User: The target is a DUF2147 domain-containing protein: MRKLKLAAAVLLSGLSSLVFAQDISGIWQNIDDKTGSSKALIEIRKDSNGAYIGKIIKVTPRPGYTPKETCVNCPPPYTNKPILGLDVLTGLQHDKDLDYKGGKIIDPLSGKIYSMKAKLSPNGKRLQLRGYVGVSALGRTQIWIRQE

The starting minibinder is: QEPPNATPEERNNRRFFQVLYERQYARANAKLAELGRPGLAASFRATEDLDLEDRVAVLVALGVSQADAEAVVDAHDGEEGLDELLARFDQ

Computed backbone of the complex, before any changes:
């Protein structure tokens, strides 16, 4: 019993550290910066190869904007796919610490695809995404806010 | 203006993005001033909904070299100070 209690304490400490350090999986909000409300929800999950995929699971209409339903301007394999359920973030891999790299992100309105990297905030509530062209000299940063 | 029924979370999100954007444009404006083109600040801000390449192209059309236009966009979207800002709003 004494050895089991020590082993359990070590395991729990290790598990807590791993979970705290590792996981961008969850439900993320793309925020309308003018209202502070969610424009869309993105579910991030790890695929069977260990890469992260982000799927649009909700799109919220807003005044003056009717969301497109399909990826009409998008290249293969996205061409004319429904935007709801679209894998907009693919191939993202954990790098080190809170950094993620090697991903691709598509803007379903323009059909443009960017290379992307991400950084998770220390408390896990904000995800900094940087979409870039070429060798990352020119990039755009987005901030997603965790819902779950 | 704040929506009349904003939740505390929505208000915090608006405040976060307001501060983020103020810092981004402060960096872009500083770069434009360094390049001798402070008068382009409003023109650059007007391109905020364009793709990165088009934001660069607008500055080039306004007489900024390609390399300098890229430097302005890179300063705007740079990661300087972002870790501190995230920590400030994660409390």
């Amino acid at each position: 019993m004494r050895k089991l209690k020590l082993a359990a304490a070590v395991l729990l400490s290790g598990l807590s550290s791993l979970v705290f350090a590792q996981d961008i999986s969850g439900i993320w909000q793309n925020i309308d910066d003018k209202t502070g409300s969610s424009k869309a929800l993105i579910e991030i999950r790890k695929d069977s190869n260990g890469a992260y995929i982000g799927k649009i699971i909700k799109v919220t209409p807003r005044p003056g904007y009717t969301p497109k339903e399909t990826c009409v301007n998008c290249p293969p394999p996205y061409t004319n796919k429904p935007i709801l359920g679209l894998d907009v973030l693919t191939g993202l891999q954990h790098d080190k610490d809170l950094d993620y790299k090697g991903g691709k992100i598509i803007d379903p309105l323009s059909g443009k695809i960017y290379s992307m990297k991400a950084k998770l905030s220390p408390n896990g509530k904000r995800l900094q995404l940087r979409g870039y062209v070429g060798v990352s000299a020119l990039g755009r940063t987005q901030i997603w806010i965790r819902q779950e | 203006q704040e929506p009349p029924n904003a939740t505390p979370e929505e208000r915090n999100n608006r405040r976060f993005f307001q501060v983020l954007y103020e810092r981004q444009y402060a960096r872009a404006n500083a770069k434009l001033a360094e390049l001798g083109r402070p008068g382009l600040a409003a023109s650059f801000r007007a391109t905020e909904d364009l793709d990165l390449e088009d934001r660069v192209a607008v500055l080039v059309a306004l007489g900024v070299s390609q390399a300098d236009a890229e430097a302005v966009v890179d300063a705007h979207d740079g990661e300087e100070g972002l870790d501190e800002l995230l920590a400030r709003f994660d409390q």

Reply: All structures and effects on binding here are computed, not measured.

User: Binder Phe16 rests against target Ile143, and binder Glu53 forms a salt bridge with target Lys112. Phe16Val/Glu53Asp would impair recognition. True?

Reply: Not true; predicted recognition stays steady. Valine loses the Ile143 contact, while aspartate keeps the charge and the bridge. The start remains the running best, which only an improvement replaces.

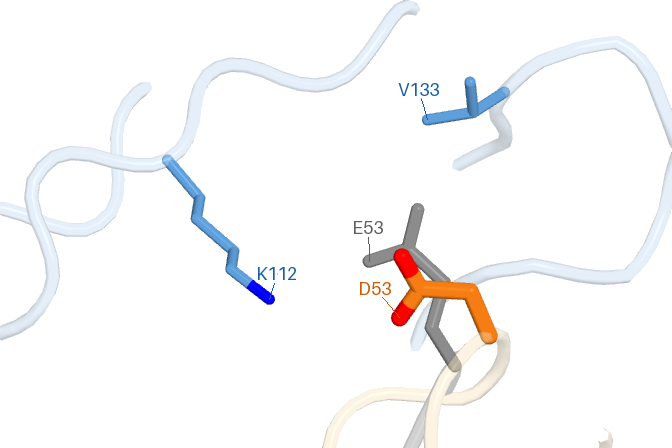
Glu53Asp near target Lys112 and Val133, with the old side chain gray, the new one orange and target residues blue. Here and below, any dashes link polar atoms that lie close in one sampled model; a bond that most other predictions lack is treated as absent in the text.

User: Binder Glu10 touches target Gly36 and Ser37; binder Phe17 touches target Ile31, Asp33 and Ile143. Could Glu10Asn/Phe17Lys, in helix 1, weaken the interaction?

Reply: Unlikely; it should stay similar. Asparagine makes no lasting contact, but lysine reaches both isoleucines and pairs with Asp33. Its long hydrocarbon stem may stand in for the ring.

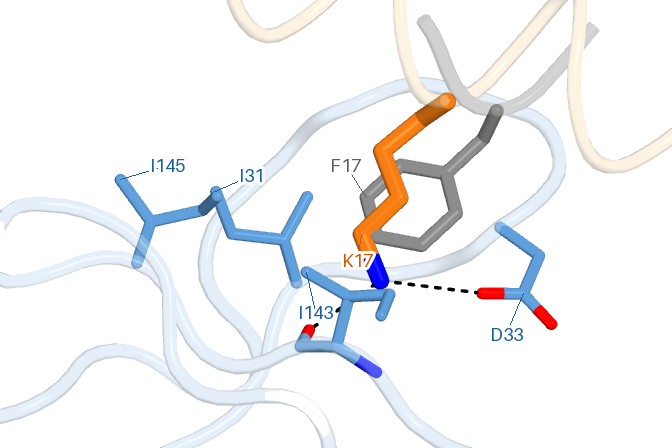
Phe17Lys with target Ile31, Asp33, Ile143 and Ile145.

User: Binder loop residue Glu48 grazes target Arg140. True or false: Glu48Pro strengthens binding.

Reply: False; predicted binding is essentially unchanged. Proline is just as peripheral, which probably explains the tolerance.

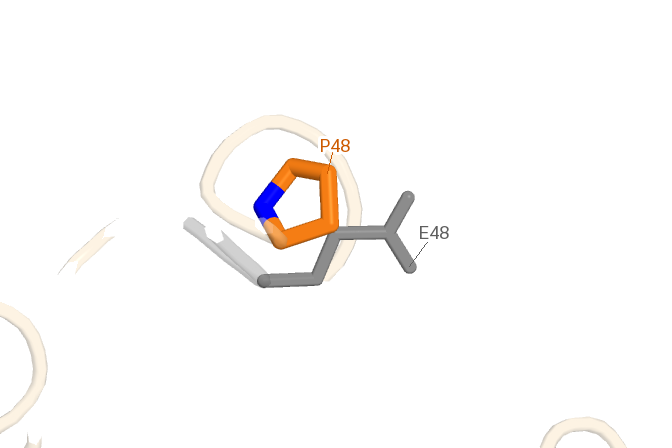
Glu48Pro, with no target residue close enough to draw.

User: Binder Phe17 covers target Ile31, Asp33 and Ile143, while binder Glu70 brushes target Leu138. Does Phe17Ile/Glu70Leu render the binder less effective?

Reply: Yes, it is predicted to be less effective. Leucine settles against Leu138, but the shorter isoleucine misses Ile143. That lost reach may be responsible, though neither change is isolated.

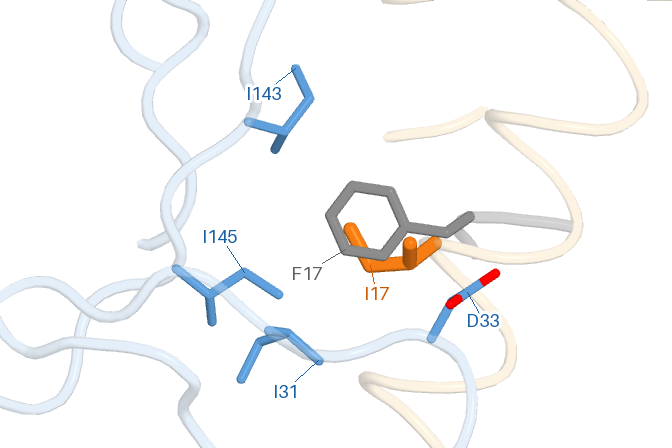
Phe17Ile with target Ile31, Asp33, Ile143 and Ile145.

User: Target Arg126 contacts binder Leu86 and, faintly, binder Asn12. Binder Leu52 lies against target Gly139 and Arg140. Label Asn12Tyr/Leu52Glu/Leu86Phe as gain, loss or neutral.

Reply: Neutral, by prediction. Tyrosine stays peripheral, glutamate adds a hydrogen bond to the Arg140 backbone, and phenylalanine extends to target Ser121 and Ile143. Binder Phe89 loses its backbone bond to Arg126, perhaps offsetting these additions.

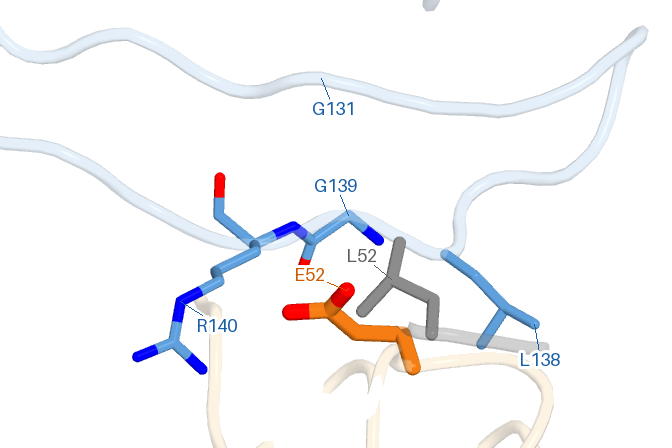
Leu52Glu with target Gly131, Leu138, Gly139 and Arg140.

User: Binder loop residue Gly78 hardly reaches target Arg130. Gly78Glu would impair recognition. True?

Reply: Not true; modelled recognition holds steady. Glutamate forms no stable contact, so an opposite charge nearby seems insufficient by itself.

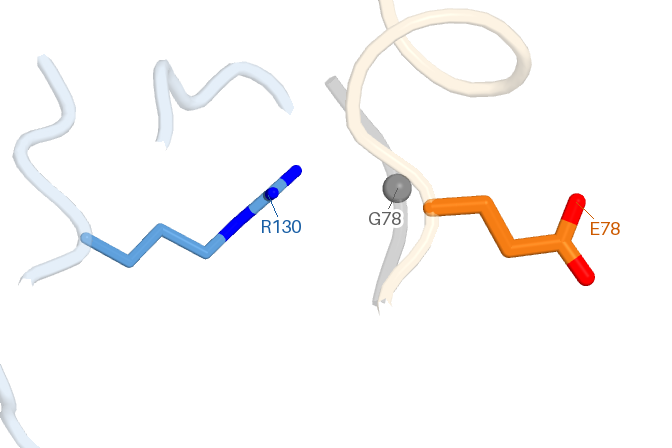
Gly78Glu with target Arg130.

User: Binder Asp77, in helix 4, touches target Gly139 and Arg140, and its backbone hydrogen-bonds to target Arg130 and Thr141. Could Asp77Tyr weaken the interaction?

Reply: Unlikely; it is predicted to strengthen it, and this design becomes the running best. Tyrosine keeps all but the Thr141 bond. Binder Leu52 and Glu53 now reach target Tyr114, and Glu53 also meets target Val133, suggesting that the ring helps seat helix 3.

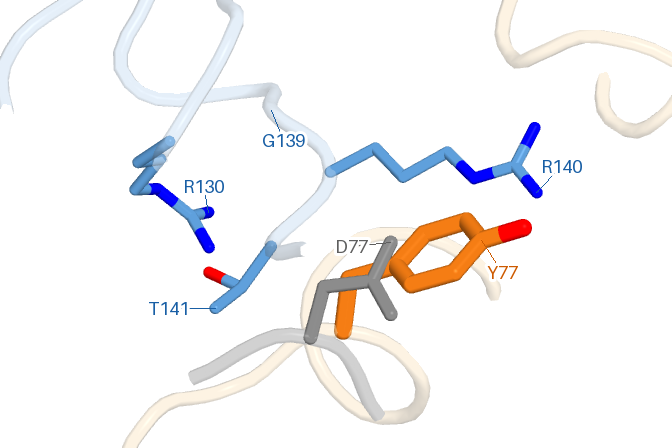
Asp77Tyr with target Arg130, Gly139, Arg140 and Thr141.

User: Binder Phe17 spans target Ile31, Asp33 and Ile143, and binder Phe89's backbone bonds to target Arg126. True or false: Phe17Asn/Phe89Asn strengthens binding.

Reply: False; predicted binding gets far weaker. Binder Asn17 keeps only Ile31, and Asn89 disengages. A small polar side chain probably covers the isoleucines poorly, although either change could contribute.

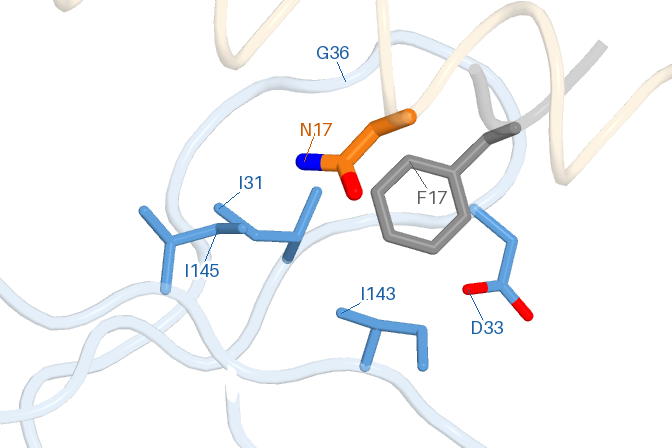
Phe17Asn with target Ile31, Asp33, Gly36, Ile143 and Ile145.

User: Binder Asn13 contacts target Ile31, Gly36 and Ile145. In binder helix 5, Asp83 pairs with target Lys119, and Leu86 meets target Arg126 and Ile143. Does Asn13Tyr/Asp83Glu/Leu86Tyr make the binder less effective?

Reply: No, more effective in the predictions, so all three changes enter the running best. Binder Tyr13 trades Gly36 for a hydrogen bond to target Gln29, and glutamate loses the salt bridge. Binder Tyr86 keeps leucine's contacts, adding target Ser121 and a hydrogen bond to target Gln128. Combining packing with a polar bond may help, but credit cannot be divided.

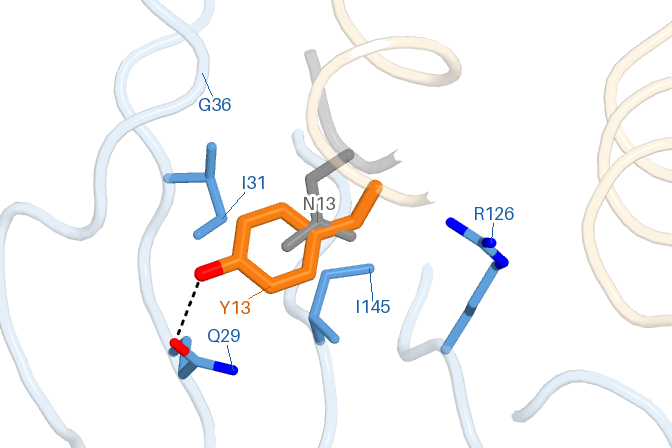
Asn13Tyr with target Gln29, Ile31, Gly36, Arg126 and Ile145.

User: Binder Leu52 touches target Tyr114, Leu138 and Gly139; binder Glu53 touches target Tyr114 and Val133. Is Leu52Pro/Glu53Asp a gain, a loss or neutral?

Reply: Neutral, as computed. Proline lies along target Leu138, Gly139 and Arg140, while aspartate largely withdraws. Both leave Tyr114, so that contact seems dispensable and is a doubtful explanation for the Asp77Tyr gain.

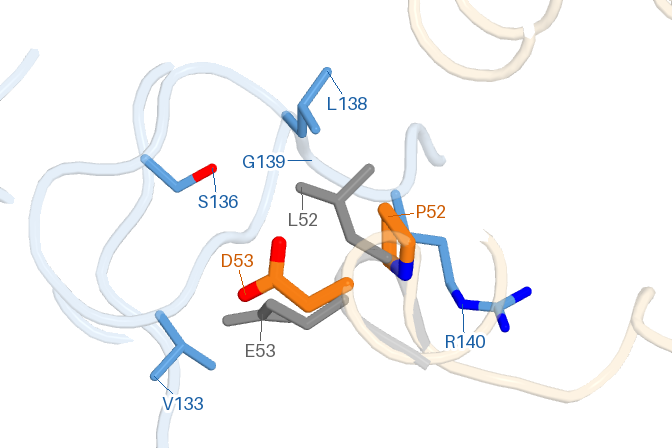
Leu52Pro/Glu53Asp, with the old binder overlaid on the new pose, near target Val133, Ser136, Leu138, Gly139 and Arg140.

User: Binder Tyr13 contacts target Gln29, Ile31 and Ile145, and binder Asp74 forms a salt bridge with target Arg130. Tyr13Asn/Asp74Asn would impair recognition. True?

Reply: Not true; predicted recognition improves, making this the running best. Binder Asn13 regains its bond to the backbone of target Gly36. Binder Asn74 hydrogen-bonds to target Arg130 and the Gly139 backbone, and touches target Leu138. Unlike aspartate, an amide can donate a hydrogen bond, which may suit this spot, though the two changes are not separated.

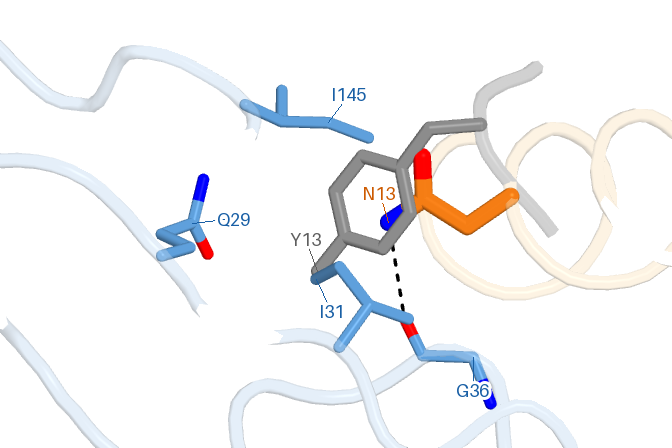
Tyr13Asn with target Gln29, Ile31, Gly36 and Ile145.

User: Binder Tyr86 sits against target Ser121, Arg126 and Ile143 and hydrogen-bonds to target Gln128. Could Tyr86Trp weaken the interaction?

Reply: Yes, it is expected to weaken it. Tryptophan touches all four but loses the hydrogen bond, and helix 1 contacts shift. The bulkier ring, lacking a hydroxyl, probably fits less well.

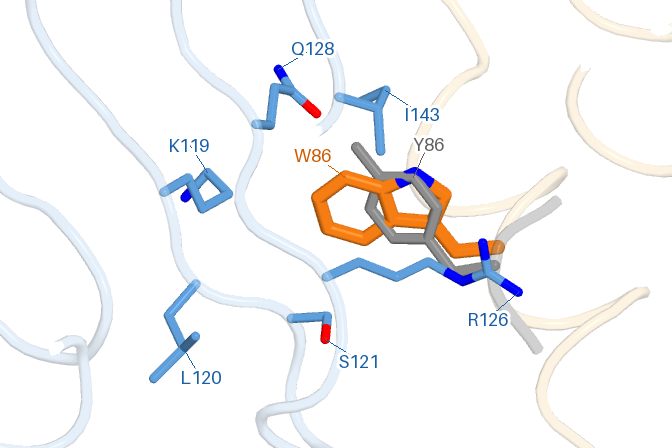
Tyr86Trp with target residues including Ser121, Arg126, Gln128 and Ile143.

User: Binder Tyr86 therefore keeps that site. Binder Glu53 engages target Lys112 and Tyr114, and binder Asp90 engages target Asn123, Lys125 and Arg126. True or false: Glu53Asp/Tyr86Asp/Asp90Glu strengthens binding.

Reply: False; modelled binding gets weaker. On the binder, Asp53 keeps only its salt bridge and Glu90 loses contact. Binder Asp86 bonds to target Ser121, Asn123 and Arg126 but leaves Gln128 and Ile143. Since earlier designs tolerate Glu53Asp, the other two changes are likelier causes.

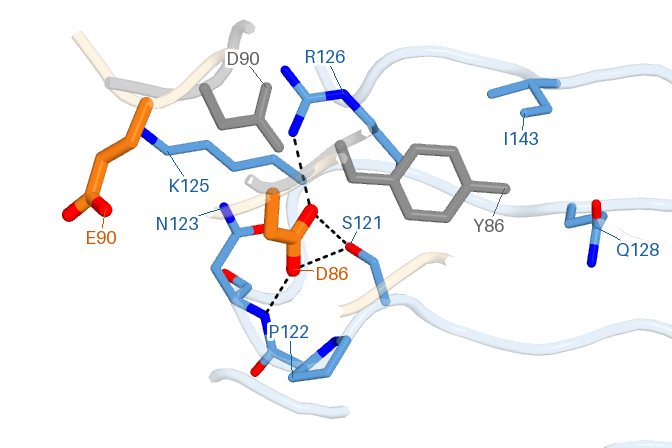
Tyr86Asp/Asp90Glu with target residues including Ser121, Asn123, Lys125 and Arg126.

User: Binder Phe16 and Tyr86 share target Arg126 and Ile143, while binder Glu79 hydrogen-bonds to target Gln128 and Thr141. Does Phe16Tyr/Glu79Asp/Tyr86Glu render the binder less effective?

Reply: Yes, far less effective, by prediction. Binder Tyr16 preserves its contacts, but the shorter Asp79 loses both bonds. Binder Glu86 pairs with Arg126 yet gives up Ile143 and Gln128. Charge seems a poor substitute for the ring, though lost reach at position 79 may also matter.

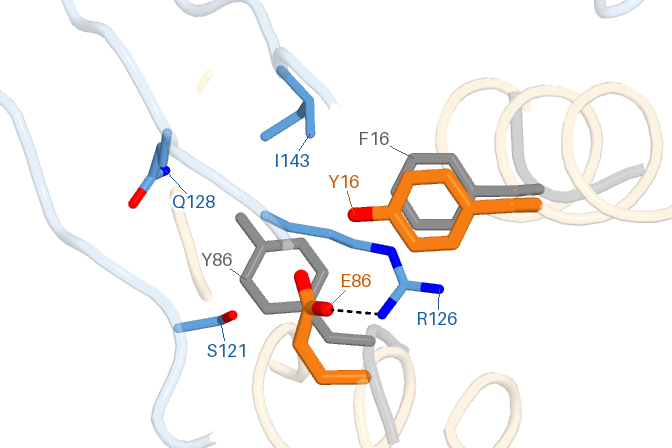
Tyr86Glu/Phe16Tyr with target Ser121, Arg126, Gln128 and Ile143.

User: Binder Glu83 leans on target Pro122. Label Glu83Phe as gain, loss or neutral.

Reply: Neutral in the predictions. The ring adds contacts with target Lys119 and Ser121; why these bring no benefit is unclear.

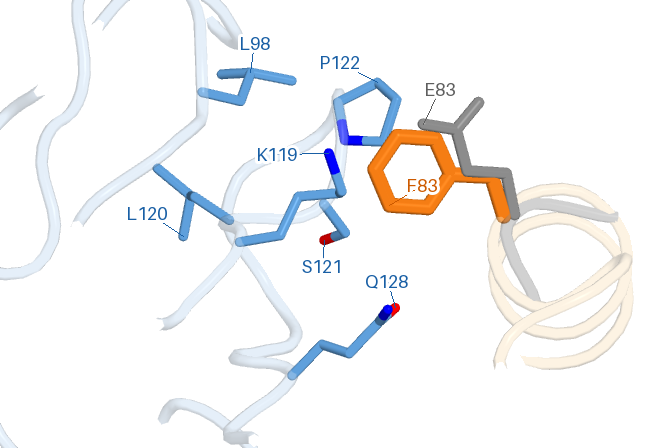
Glu83Phe with target residues including Lys119, Ser121 and Pro122.

User: Binder Glu48 has no lasting contact, and binder Val56 meets target Leu138. Glu48Gly/Val56Leu would impair recognition. True?

Reply: Not true; computed recognition stays steady. Glycine remains uninvolved, and leucine apparently supplies the same hydrophobic contact as valine.

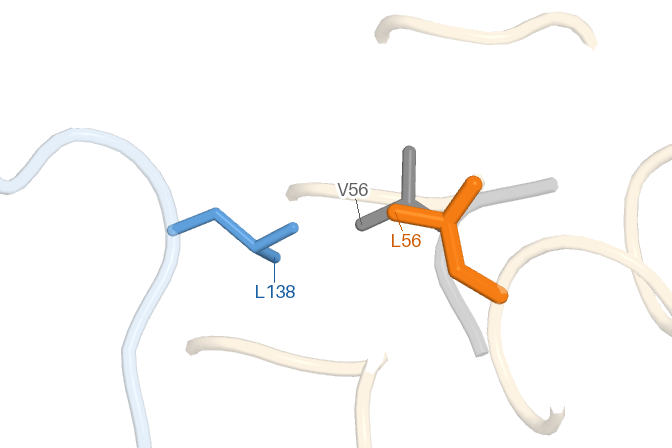
Val56Leu with target Leu138.

User: Binder Tyr21 touches and hydrogen-bonds to target Asp33. Could Tyr21Lys weaken the interaction?

Reply: Unlikely; it is expected to stay similar. Lysine forms a salt bridge with Asp33, plausibly an even exchange.

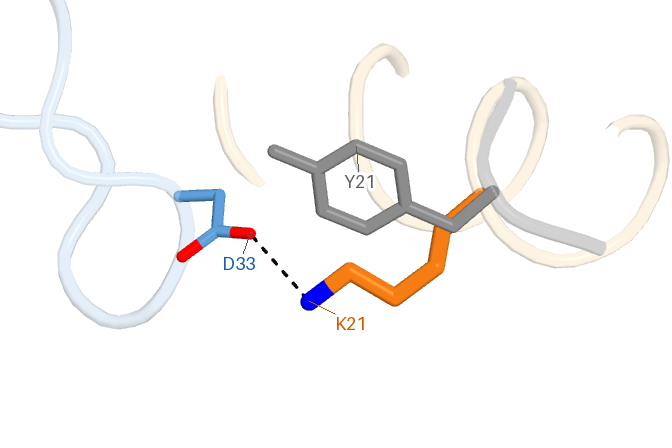
Tyr21Lys with target Asp33.

User: Which design is best overall?

Reply: The one carrying Asp74Asn/Asp77Tyr/Asp83Glu/Leu86Tyr, predicted to bind far better than the start: QEPPNATPEERNNRRFFQVLYERQYARANAKLAELGRPGLAASFRATEDLDLEDRVAVLVALGVSQADAEAVVNAHYGEEGLEELYARFDQ

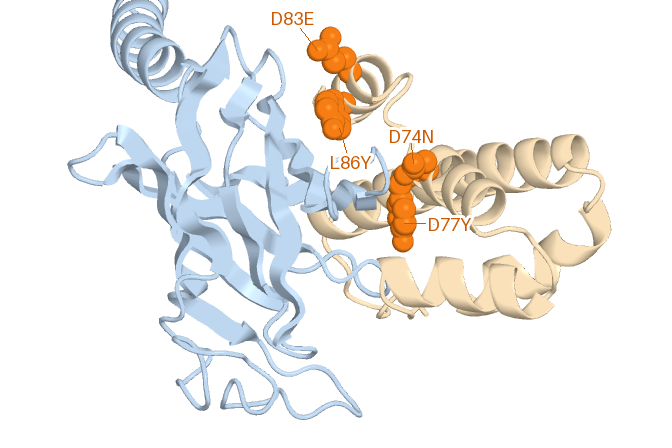
The final complex, with the target pale blue, the binder pale orange and side chains that differ from the start as orange spheres.

User: What does this target want from a binder?

Reply: The predictions favor tyrosine at binder position 77, against target Gly139 and Arg140, and at position 86, covering target Arg126 and Ile143 while bonding to Gln128. Single changes support both choices.

Less certainly, because the evidence comes from combined changes, they favor a side chain at binder position 17 that spans target Ile31 and Ile143, as phenylalanine and lysine do. The same goes for binder Asn74 beside target Arg130, binder Glu79 reaching target Gln128 and Thr141, and binder Asp90 pairing with target Arg126. Binder positions 21, 48, 52, 53, 56, 78 and 83 allow some variety.

The predictions argue against tryptophan at binder position 86 and, more tentatively, against acids there, isoleucine or asparagine at 17, and shortening Glu79.